Interviewer: What chemical problem does this site on the ASCH domain-containing protein from Methylobacteriaceae pose?

Designer: It combines an exposed strand edge with aromatic and charged side chains. A binder has to satisfy backbone hydrogen bonds and cover greasy surface without stranding charges away from water. All structures and binding effects here are computed estimates, untested by experiment.

Interviewer: The target sequence is: MVAYSFKARFAAPIVDRIKPHTLRNRRKRHARPGETLQLYTGMRTRHCRLIGTATCDRLQAISIDFTSSEPIWLCEVRHPEPSVFHEFGVSVPVTAPEAFAISDGFESLEDMARFWRDEHDVSEWDGILIGWDVTTLVLPEPREVAA

The starting design, an 86-residue minibinder, is: QGDFGLEQIVHVRPADLARVFLYLEAPDGELQRARPFDFPTSAETVEELLDELRRFFSRMIDAVAAEYAAGNDGFDLSELAERVLQ

A model of the two together, with the target as the first chain:
């Protein structure tokens, strides 16, 4: 089970099953297909809230360069060997970068580019896409309201 | 032990040379990224190009392993890749 934190703006796209993935820096440990994801807003703050849980269904290398005519590249990453070596991967350009940005919870590719510039001070980035099966999304029970 | 992780991601286009991205996780967990580069090749088919890239990746694995075996954990991944390409 692996937890991921999101800015509040991404909670609604996740709940509405529009956003089926998150883009994260490379790390020793990310979720693998079949593992349960815990999706939070405000993790490590007093306002931490569970958005929901879902089953991871994919892990892909991704490259982004907002200055390029082909700004988003996505790889079919075979499961990394757990012990020693990562696999050779081949990536292809995403044919509809505007639709990809919307699926990632942005209003447009320009909105996504602005977010990356504002949050990370970069126009180019490489990392990992962690995706989940939206049909497995389980939302927490609503809080009861006292009468 | 002294295990490491090496990953090669390749952007391959029908009309362009392969652009290579290399990532190394050192045994202590430190991550290093080589400067992306266009793969030098005279391949005439995508299949030939992919075979060349797989051989390059195998040589990179061996080269990284040799650096660690020699006690050199401060090598530059970009410079190592340039050496392997020669």
């Amino acid at each position: 089970m692996v937890a991921y934190s999101f800015k509040a703006r991404f909670a609604a796209p996740i709940v509405d099953r529009i956003k089926p993935h998150t883009l994260r820096n490379r790390r020793k440990r990310h979720a693998r297909p079949g593992e349960t994801l815990q999706l939070y807003t405000g993790m490590r703050t007093r306002h931490c809230r569970l958005i929901g849980t879902a089953t991871c269904d994919r892990l892909q290398a991704i490259s982004i360069d907002f200055t390029s005519s082909e700004p988003i590249w996505l790889c079919e990453v075979r499961h990394p060997e757990p012990s020693v070596f990562h696999e050779f991967g081949v990536s292809v350009p995403v044919t509809a970068p505007e639709a990809f940005a919307i699926s990632d919870g942005f209003e447009s590719l320009e909105d996504m580019a602005r977010f990356w510039r504002d949050e990370h001070d970069v126009s180019e980035w490489d990392g990992i896409l962690i995706g989940w099966d939206v049909t497995t999304l389980v939302l927490p029970e609503p809080r009861e309201v006292a009468a | 032990q002294g295990d490491f992780g090496l990953e090669q991601i390749v952007h391959v286009r029908p009309a362009d040379l392969a652009r290579v991205f290399l990532y190394l996780e050192a045994p202590d967990g430190e991550l290093q990224r080589a400067r992306p580069f266009d793969f030098p090749t005279s391949a005439e088919t995508v299949e030939e190009l992919l075979d060349e890239l797989r051989r390059f990746f195998s040589r990179m694995i061996d080269a990284v392993a040799a650096e660690y075996a020699a006690g050199n954990d401060g090598f530059d991944l970009s410079e190592l890749a340039e050496r392997v390409l020669q």

How do they meet?

Designer: The binder's first strand pairs with target G89 and S91, its first helix covers target F88, and its second strand faces target R26 and D126.

Interviewer: Would you expect L to I at position 6, R to S at position 33 and I to P at position 61 to loosen the binder's hold?

Designer: Yes, the predicted hold is far looser, with no reliable pose. Binder L6 only grazes target F85 and H86, and I61 has no steady contact, but the loop residue R33 forms a salt bridge with target D126. Serine cannot replace that charge, and proline may disrupt the helix. Either could contribute.

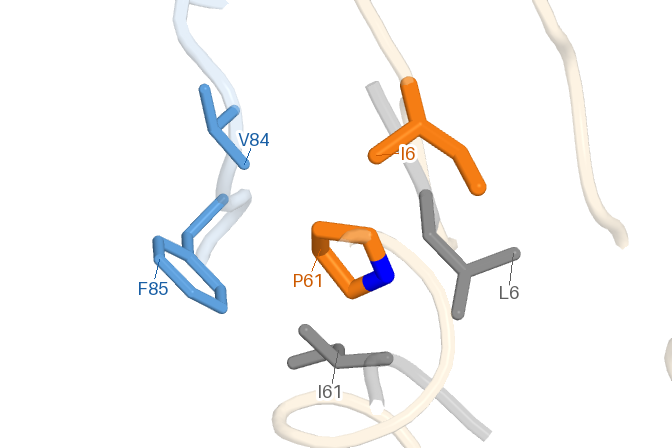
L to I at position 6 and I to P at position 61 near target V84 and F85, with old side chains gray, new ones orange and target residues blue. Only one of the repeated predictions is pictured each time, with dashes for its possible hydrogen bonds; the text follows the consensus of the predictions, so the two can differ.

Interviewer: Would L to M at position 6, Y to K at position 23 and F to S at position 57 be a step backward?

Designer: Yes, predicted binding worsens greatly, and no convincing complex emerges. Binder Y23 rests against target R26 and D126, while F57 covers target H86, E87 and F88. Losing both rings plausibly removes much contact surface, though their effects cannot be separated from the methionine's.

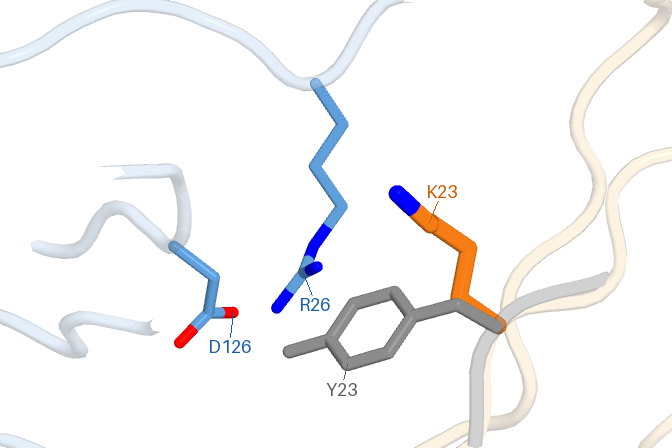
Y to K at position 23, laid onto the earlier design's pose, with target R26 and D126.

Interviewer: Is E to L at position 7 favourable?

Designer: Favourable, by prediction, and this candidate becomes the running best. The first-strand glutamate gives up its salt bridge with target R26, and leucine lies against target E87 instead. Binder L6 gains a hydrogen bond to target H86, although H11 loses its bond to target S63. I infer that a nonpolar side chain sits more comfortably beside acidic E87.

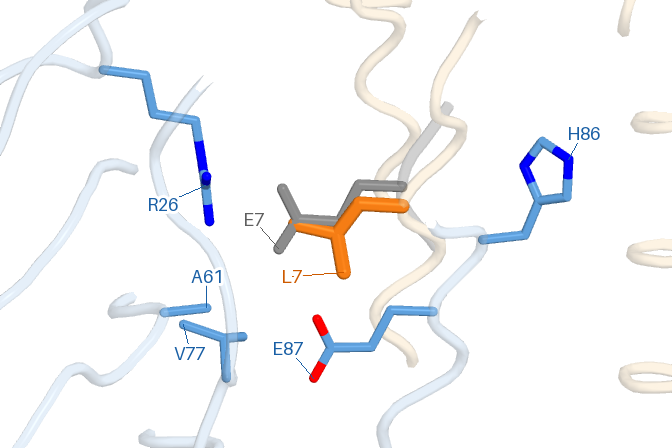
E to L at position 7 with target R26, A61, V77, H86 and E87.

Interviewer: How does binding shift, if at all, with V to K at position 10 and G to W at position 29?

Designer: It shifts far downward in the model, leaving no dependable pose. Binder V10 touches target F88 and V90 while its backbone pairs with G89 and S91, so lysine would put a charge into a greasy spot. Tryptophan may also strain the loop where G29 skims target K28.

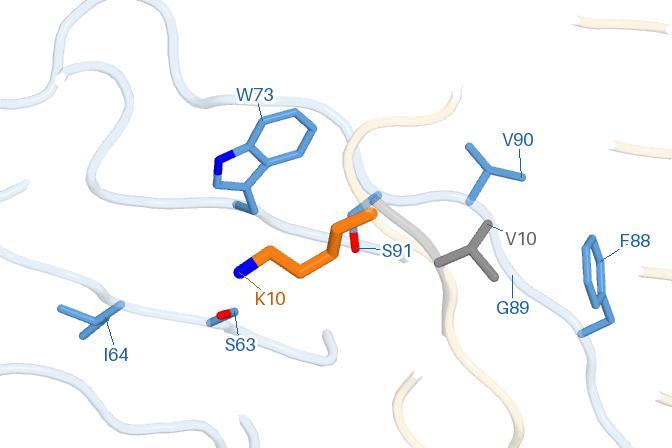
V to K at position 10, laid onto the earlier design's pose, with target S63, I64, W73 and F88 through S91.

Interviewer: Does Q to Y at position 8 make a weaker or stronger partner?

Designer: Weaker, the prediction suggests. Both residues keep backbone hydrogen bonds to target E87 and G89 and contact with F88, and binder E25 even gains contact with target S83. The contacts don't explain the decline.

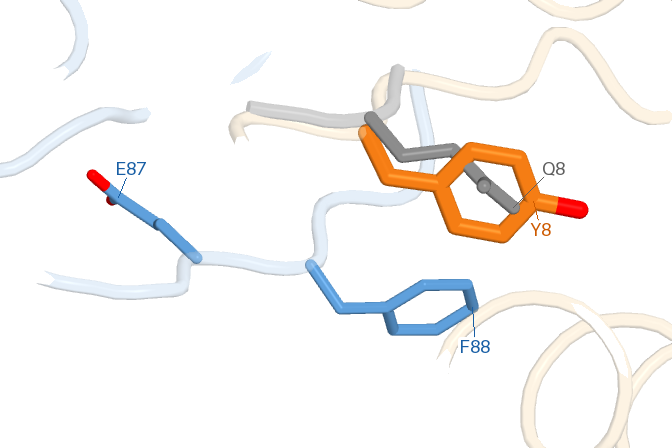
Q to Y at position 8 with target E87 and F88.

Interviewer: Would G to A at position 5, F to Y at position 21 and L to V at position 31 loosen the hold?

Designer: Yes, it is predicted to loosen. Alanine, like glycine, only brushes target S83, F85 and H86. Tyrosine keeps the second strand's contacts with target S63 and D126, and valine in the loop keeps target R27 while adding K28. Nothing there reveals a cause.

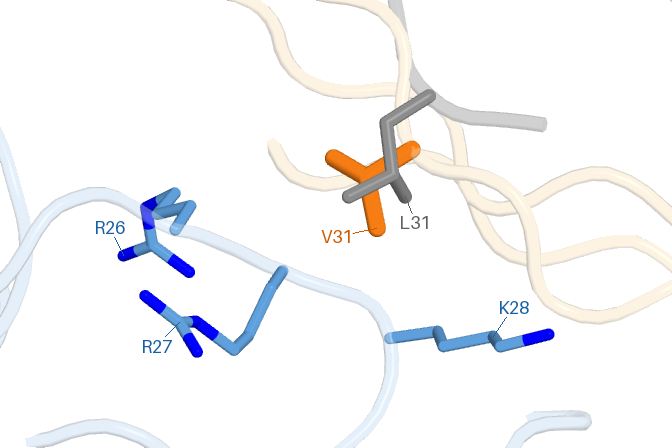
L to V at position 31 with target R26, R27 and K28.

Interviewer: Would G to F at position 5, E to D at position 25 and D to L at position 73 be a step backward?

Designer: No, a predicted step forward, and all three enter the running best. Where glycine hardly reached the target, binder F5 lies against P80, F85, H86 and E87. Binder position 25 trades target P82 and S83 for a salt bridge with K28, and neighbouring binder A26 gains a hydrogen bond to K28. Binder position 73 has no steady contact either way. Added nonpolar coverage and charge pairing are both plausible reasons, but neither is isolated.

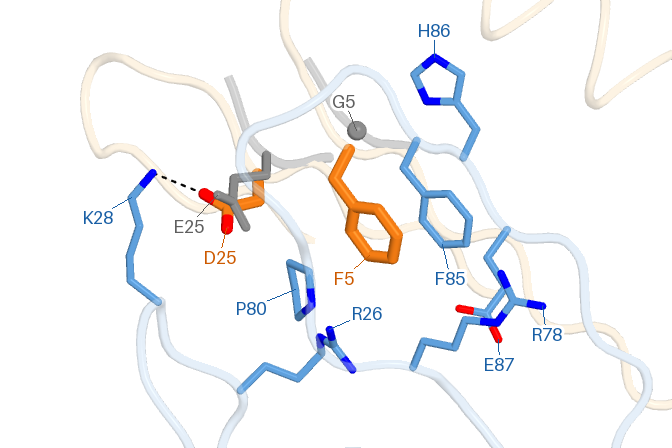
G to F at position 5 and E to D at position 25 with target R26, K28, R78, P80, F85, H86 and E87.

Interviewer: Are G to P at position 2, Q to K at position 8 and L to V at position 50 favourable?

Designer: Strongly unfavourable in the prediction, with no trustworthy pose. Binder G2 has no steady contact and L50 just grazes target V90, whereas Q8 sits in the paired strand against target F88. A charge there may be costly, or the smaller valine may weaken the helix's packing.

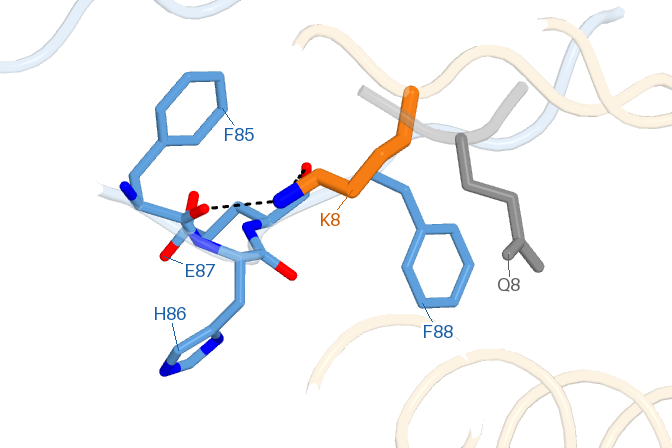
Q to K at position 8 with target F85, H86, E87 and F88.

Interviewer: How does binding shift with L to E at position 7 and F to Y at position 57?

Designer: Sharply downward, as computed. Glutamate recovers the salt bridge with target R26 but loses leucine's contacts with target V77 and E87. Tyrosine keeps target H86 and E87 but loses F88. The earlier comparison at position 7 implicates the glutamate, and the tyrosine may add to the cost.

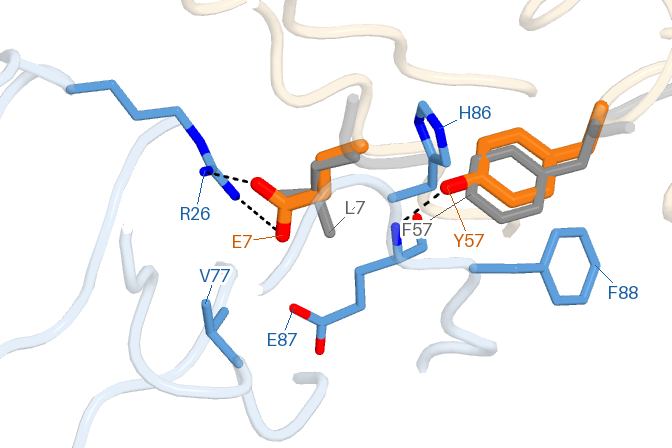
L to E at position 7 and F to Y at position 57 with target R26, V77, H86, E87 and F88.

Interviewer: Is the candidate with L to A at position 7 a weaker or stronger partner?

Designer: Much weaker, by prediction, and its placement becomes uncertain. A methyl group presumably cannot span target V77 and E87 as leucine does. Since even glutamate supports a pose, side-chain reach seems to matter here alongside nonpolar character.

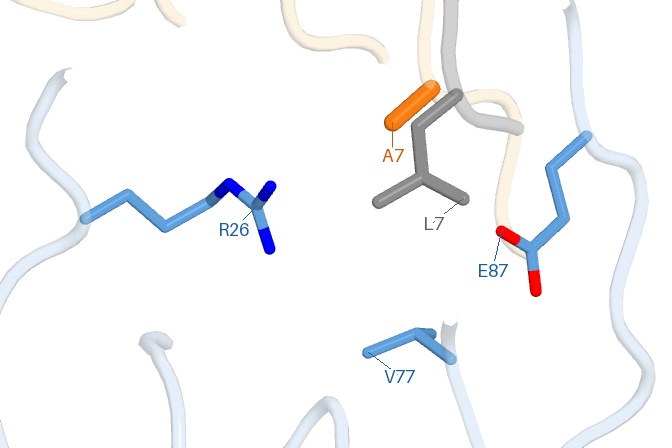
L to A at position 7, laid onto the earlier design's pose, with target R26, V77 and E87.

Interviewer: Would L to T at position 7, Y to K at position 23 and L to R at position 31 loosen the hold?

Designer: Yes, greatly in the model, which settles on no clear pose. Threonine shortens the side chain facing target V77 and E87. Lysine removes the ring against target R26 and the hydroxyl available to D126. Arginine puts positive charge where binder L31 meets target R26 and R27. Any of these could hurt.

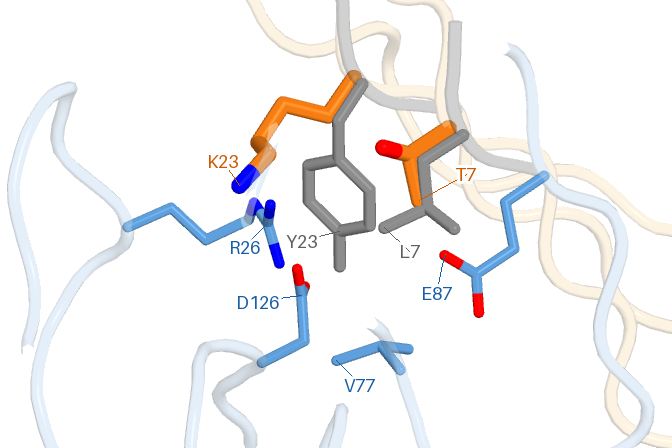
L to T at position 7 and Y to K at position 23, laid onto the earlier design's pose, with target R26, V77, E87 and D126.

Interviewer: Would D to E at position 3 be a step backward?

Designer: No, the prediction is more like standing still, so the running best stays. This loop aspartate only skims target V84, and glutamate finds no steady partner. The charge is conserved, and little seems to be at stake.

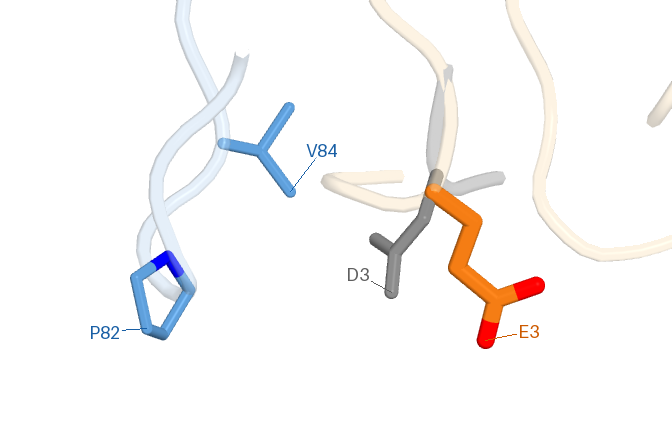
D to E at position 3 with target P82 and V84.

Interviewer: Are I to T at position 9 and R to E at position 54 favourable?

Designer: Unfavourable, the model says. Binder I9 reaches from the first strand to target A61, C75 and G89, but the smaller, more polar threonine keeps only C75. Helix position 54 still touches target F88 after the charge reversal, while binder Y23 loses its hydrogen bond to target D126. Poorer nonpolar packing is a reasonable guess, though the reversal may matter too.

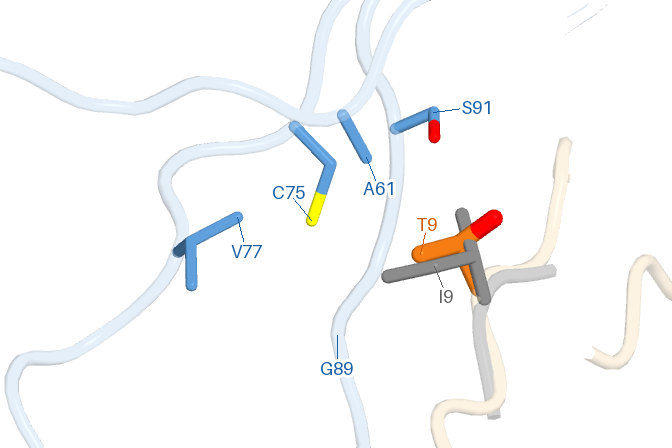
I to T at position 9 with target A61, C75, V77, G89 and S91.

Interviewer: How does binding shift with Q to E at position 8 and R to F at position 33?

Designer: The computed shift is steeply downward, without a credible pose. Glutamate brings negative charge beside target E87 and F88, and phenylalanine cannot form the salt bridge with target D126. Both look costly, and I can't divide the blame.

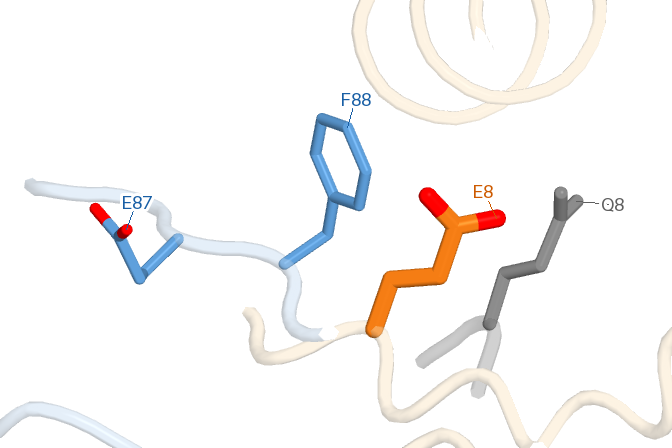
Q to E at position 8 with target E87 and F88.

Interviewer: Does E to S at position 30 make a weaker or stronger partner?

Designer: Apparently neither, in the model, and it isn't kept. The loop glutamate hardly meets target K28, and serine has no steady contact. Binder D25 switches its salt bridge from target K28 to R26, A26 loses its bond to K28, and L7 loses target V77. These particular contacts seem able to change at little net cost.

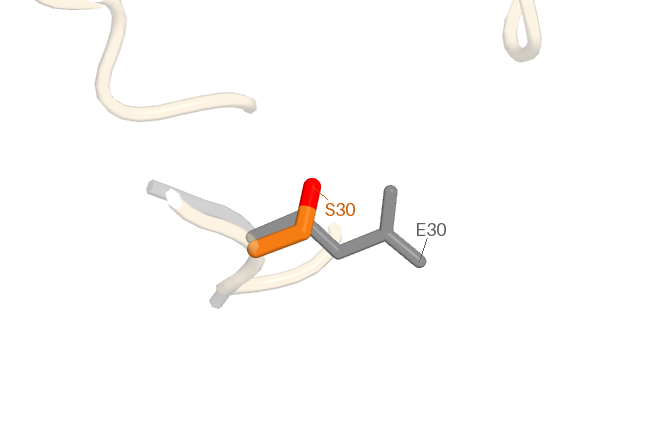
E to S at position 30, with no target residue close enough to be drawn.

Interviewer: Would H to N at position 11 and P to K at position 27 loosen the hold?

Designer: No, they are predicted to tighten it, and both join the running best. Binder H11 rests against target W73 and S91. Asparagine keeps W73 and hydrogen-bonds to target S63 and S91, so its compact amide may suit those hydroxyls better. The loop lysine only brushes target K28, where proline had no steady contact, but it may still contribute.

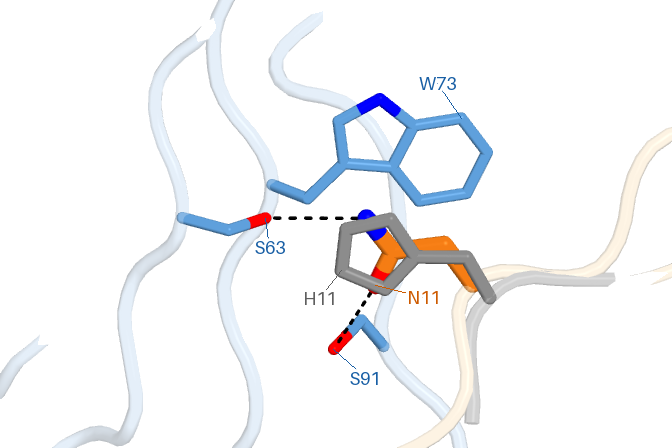
H to N at position 11 with target S63, W73 and S91.

Interviewer: Which design is best overall?

Designer: That last candidate, predicted to bind far better than the start, with a confidently modelled interface. It carries binder F5, L7, N11, D25, K27 and L73.

Its sequence is: QGDFFLLQIVNVRPADLARVFLYLDAKDGELQRARPFDFPTSAETVEELLDELRRFFSRMIDAVAAEYAAGNLGFDLSELAERVLQ

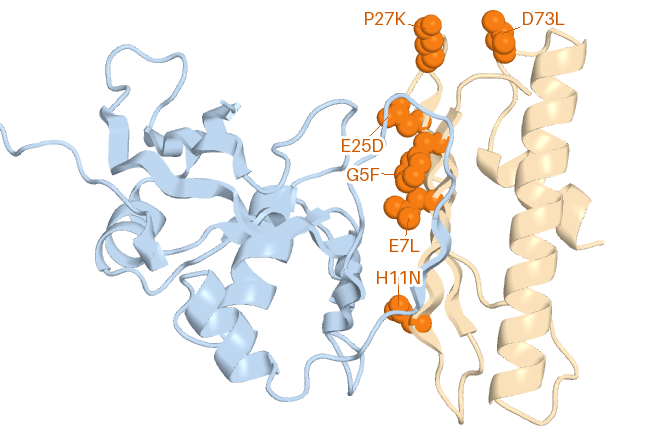
The whole final complex, with the target pale blue, the binder pale orange and side chains that differ from the start as orange spheres.

Interviewer: What does this target want from a binder?

Designer: The predictions favor a strand paired along target E87 to S91, with a sizeable nonpolar side chain at binder position 7 and glutamine rather than tyrosine at 8. Those preferences rest on single substitutions.

Grouped substitutions suggest an aromatic ring at binder position 5, branched nonpolar residues at 9 and 10, and a small amide at 11 facing the target's serines. They also support binder F57 over target F88, Y23 and R33 toward target D126, and an acid at 25 near target K28 and R26.

The predictions argue against shortening binder position 7 or making it acidic, even for a salt bridge. More tentatively, they warn against charges at 8 and 10, proline in the helix, and removing the rings at 23 and 57 or the arginine at 33.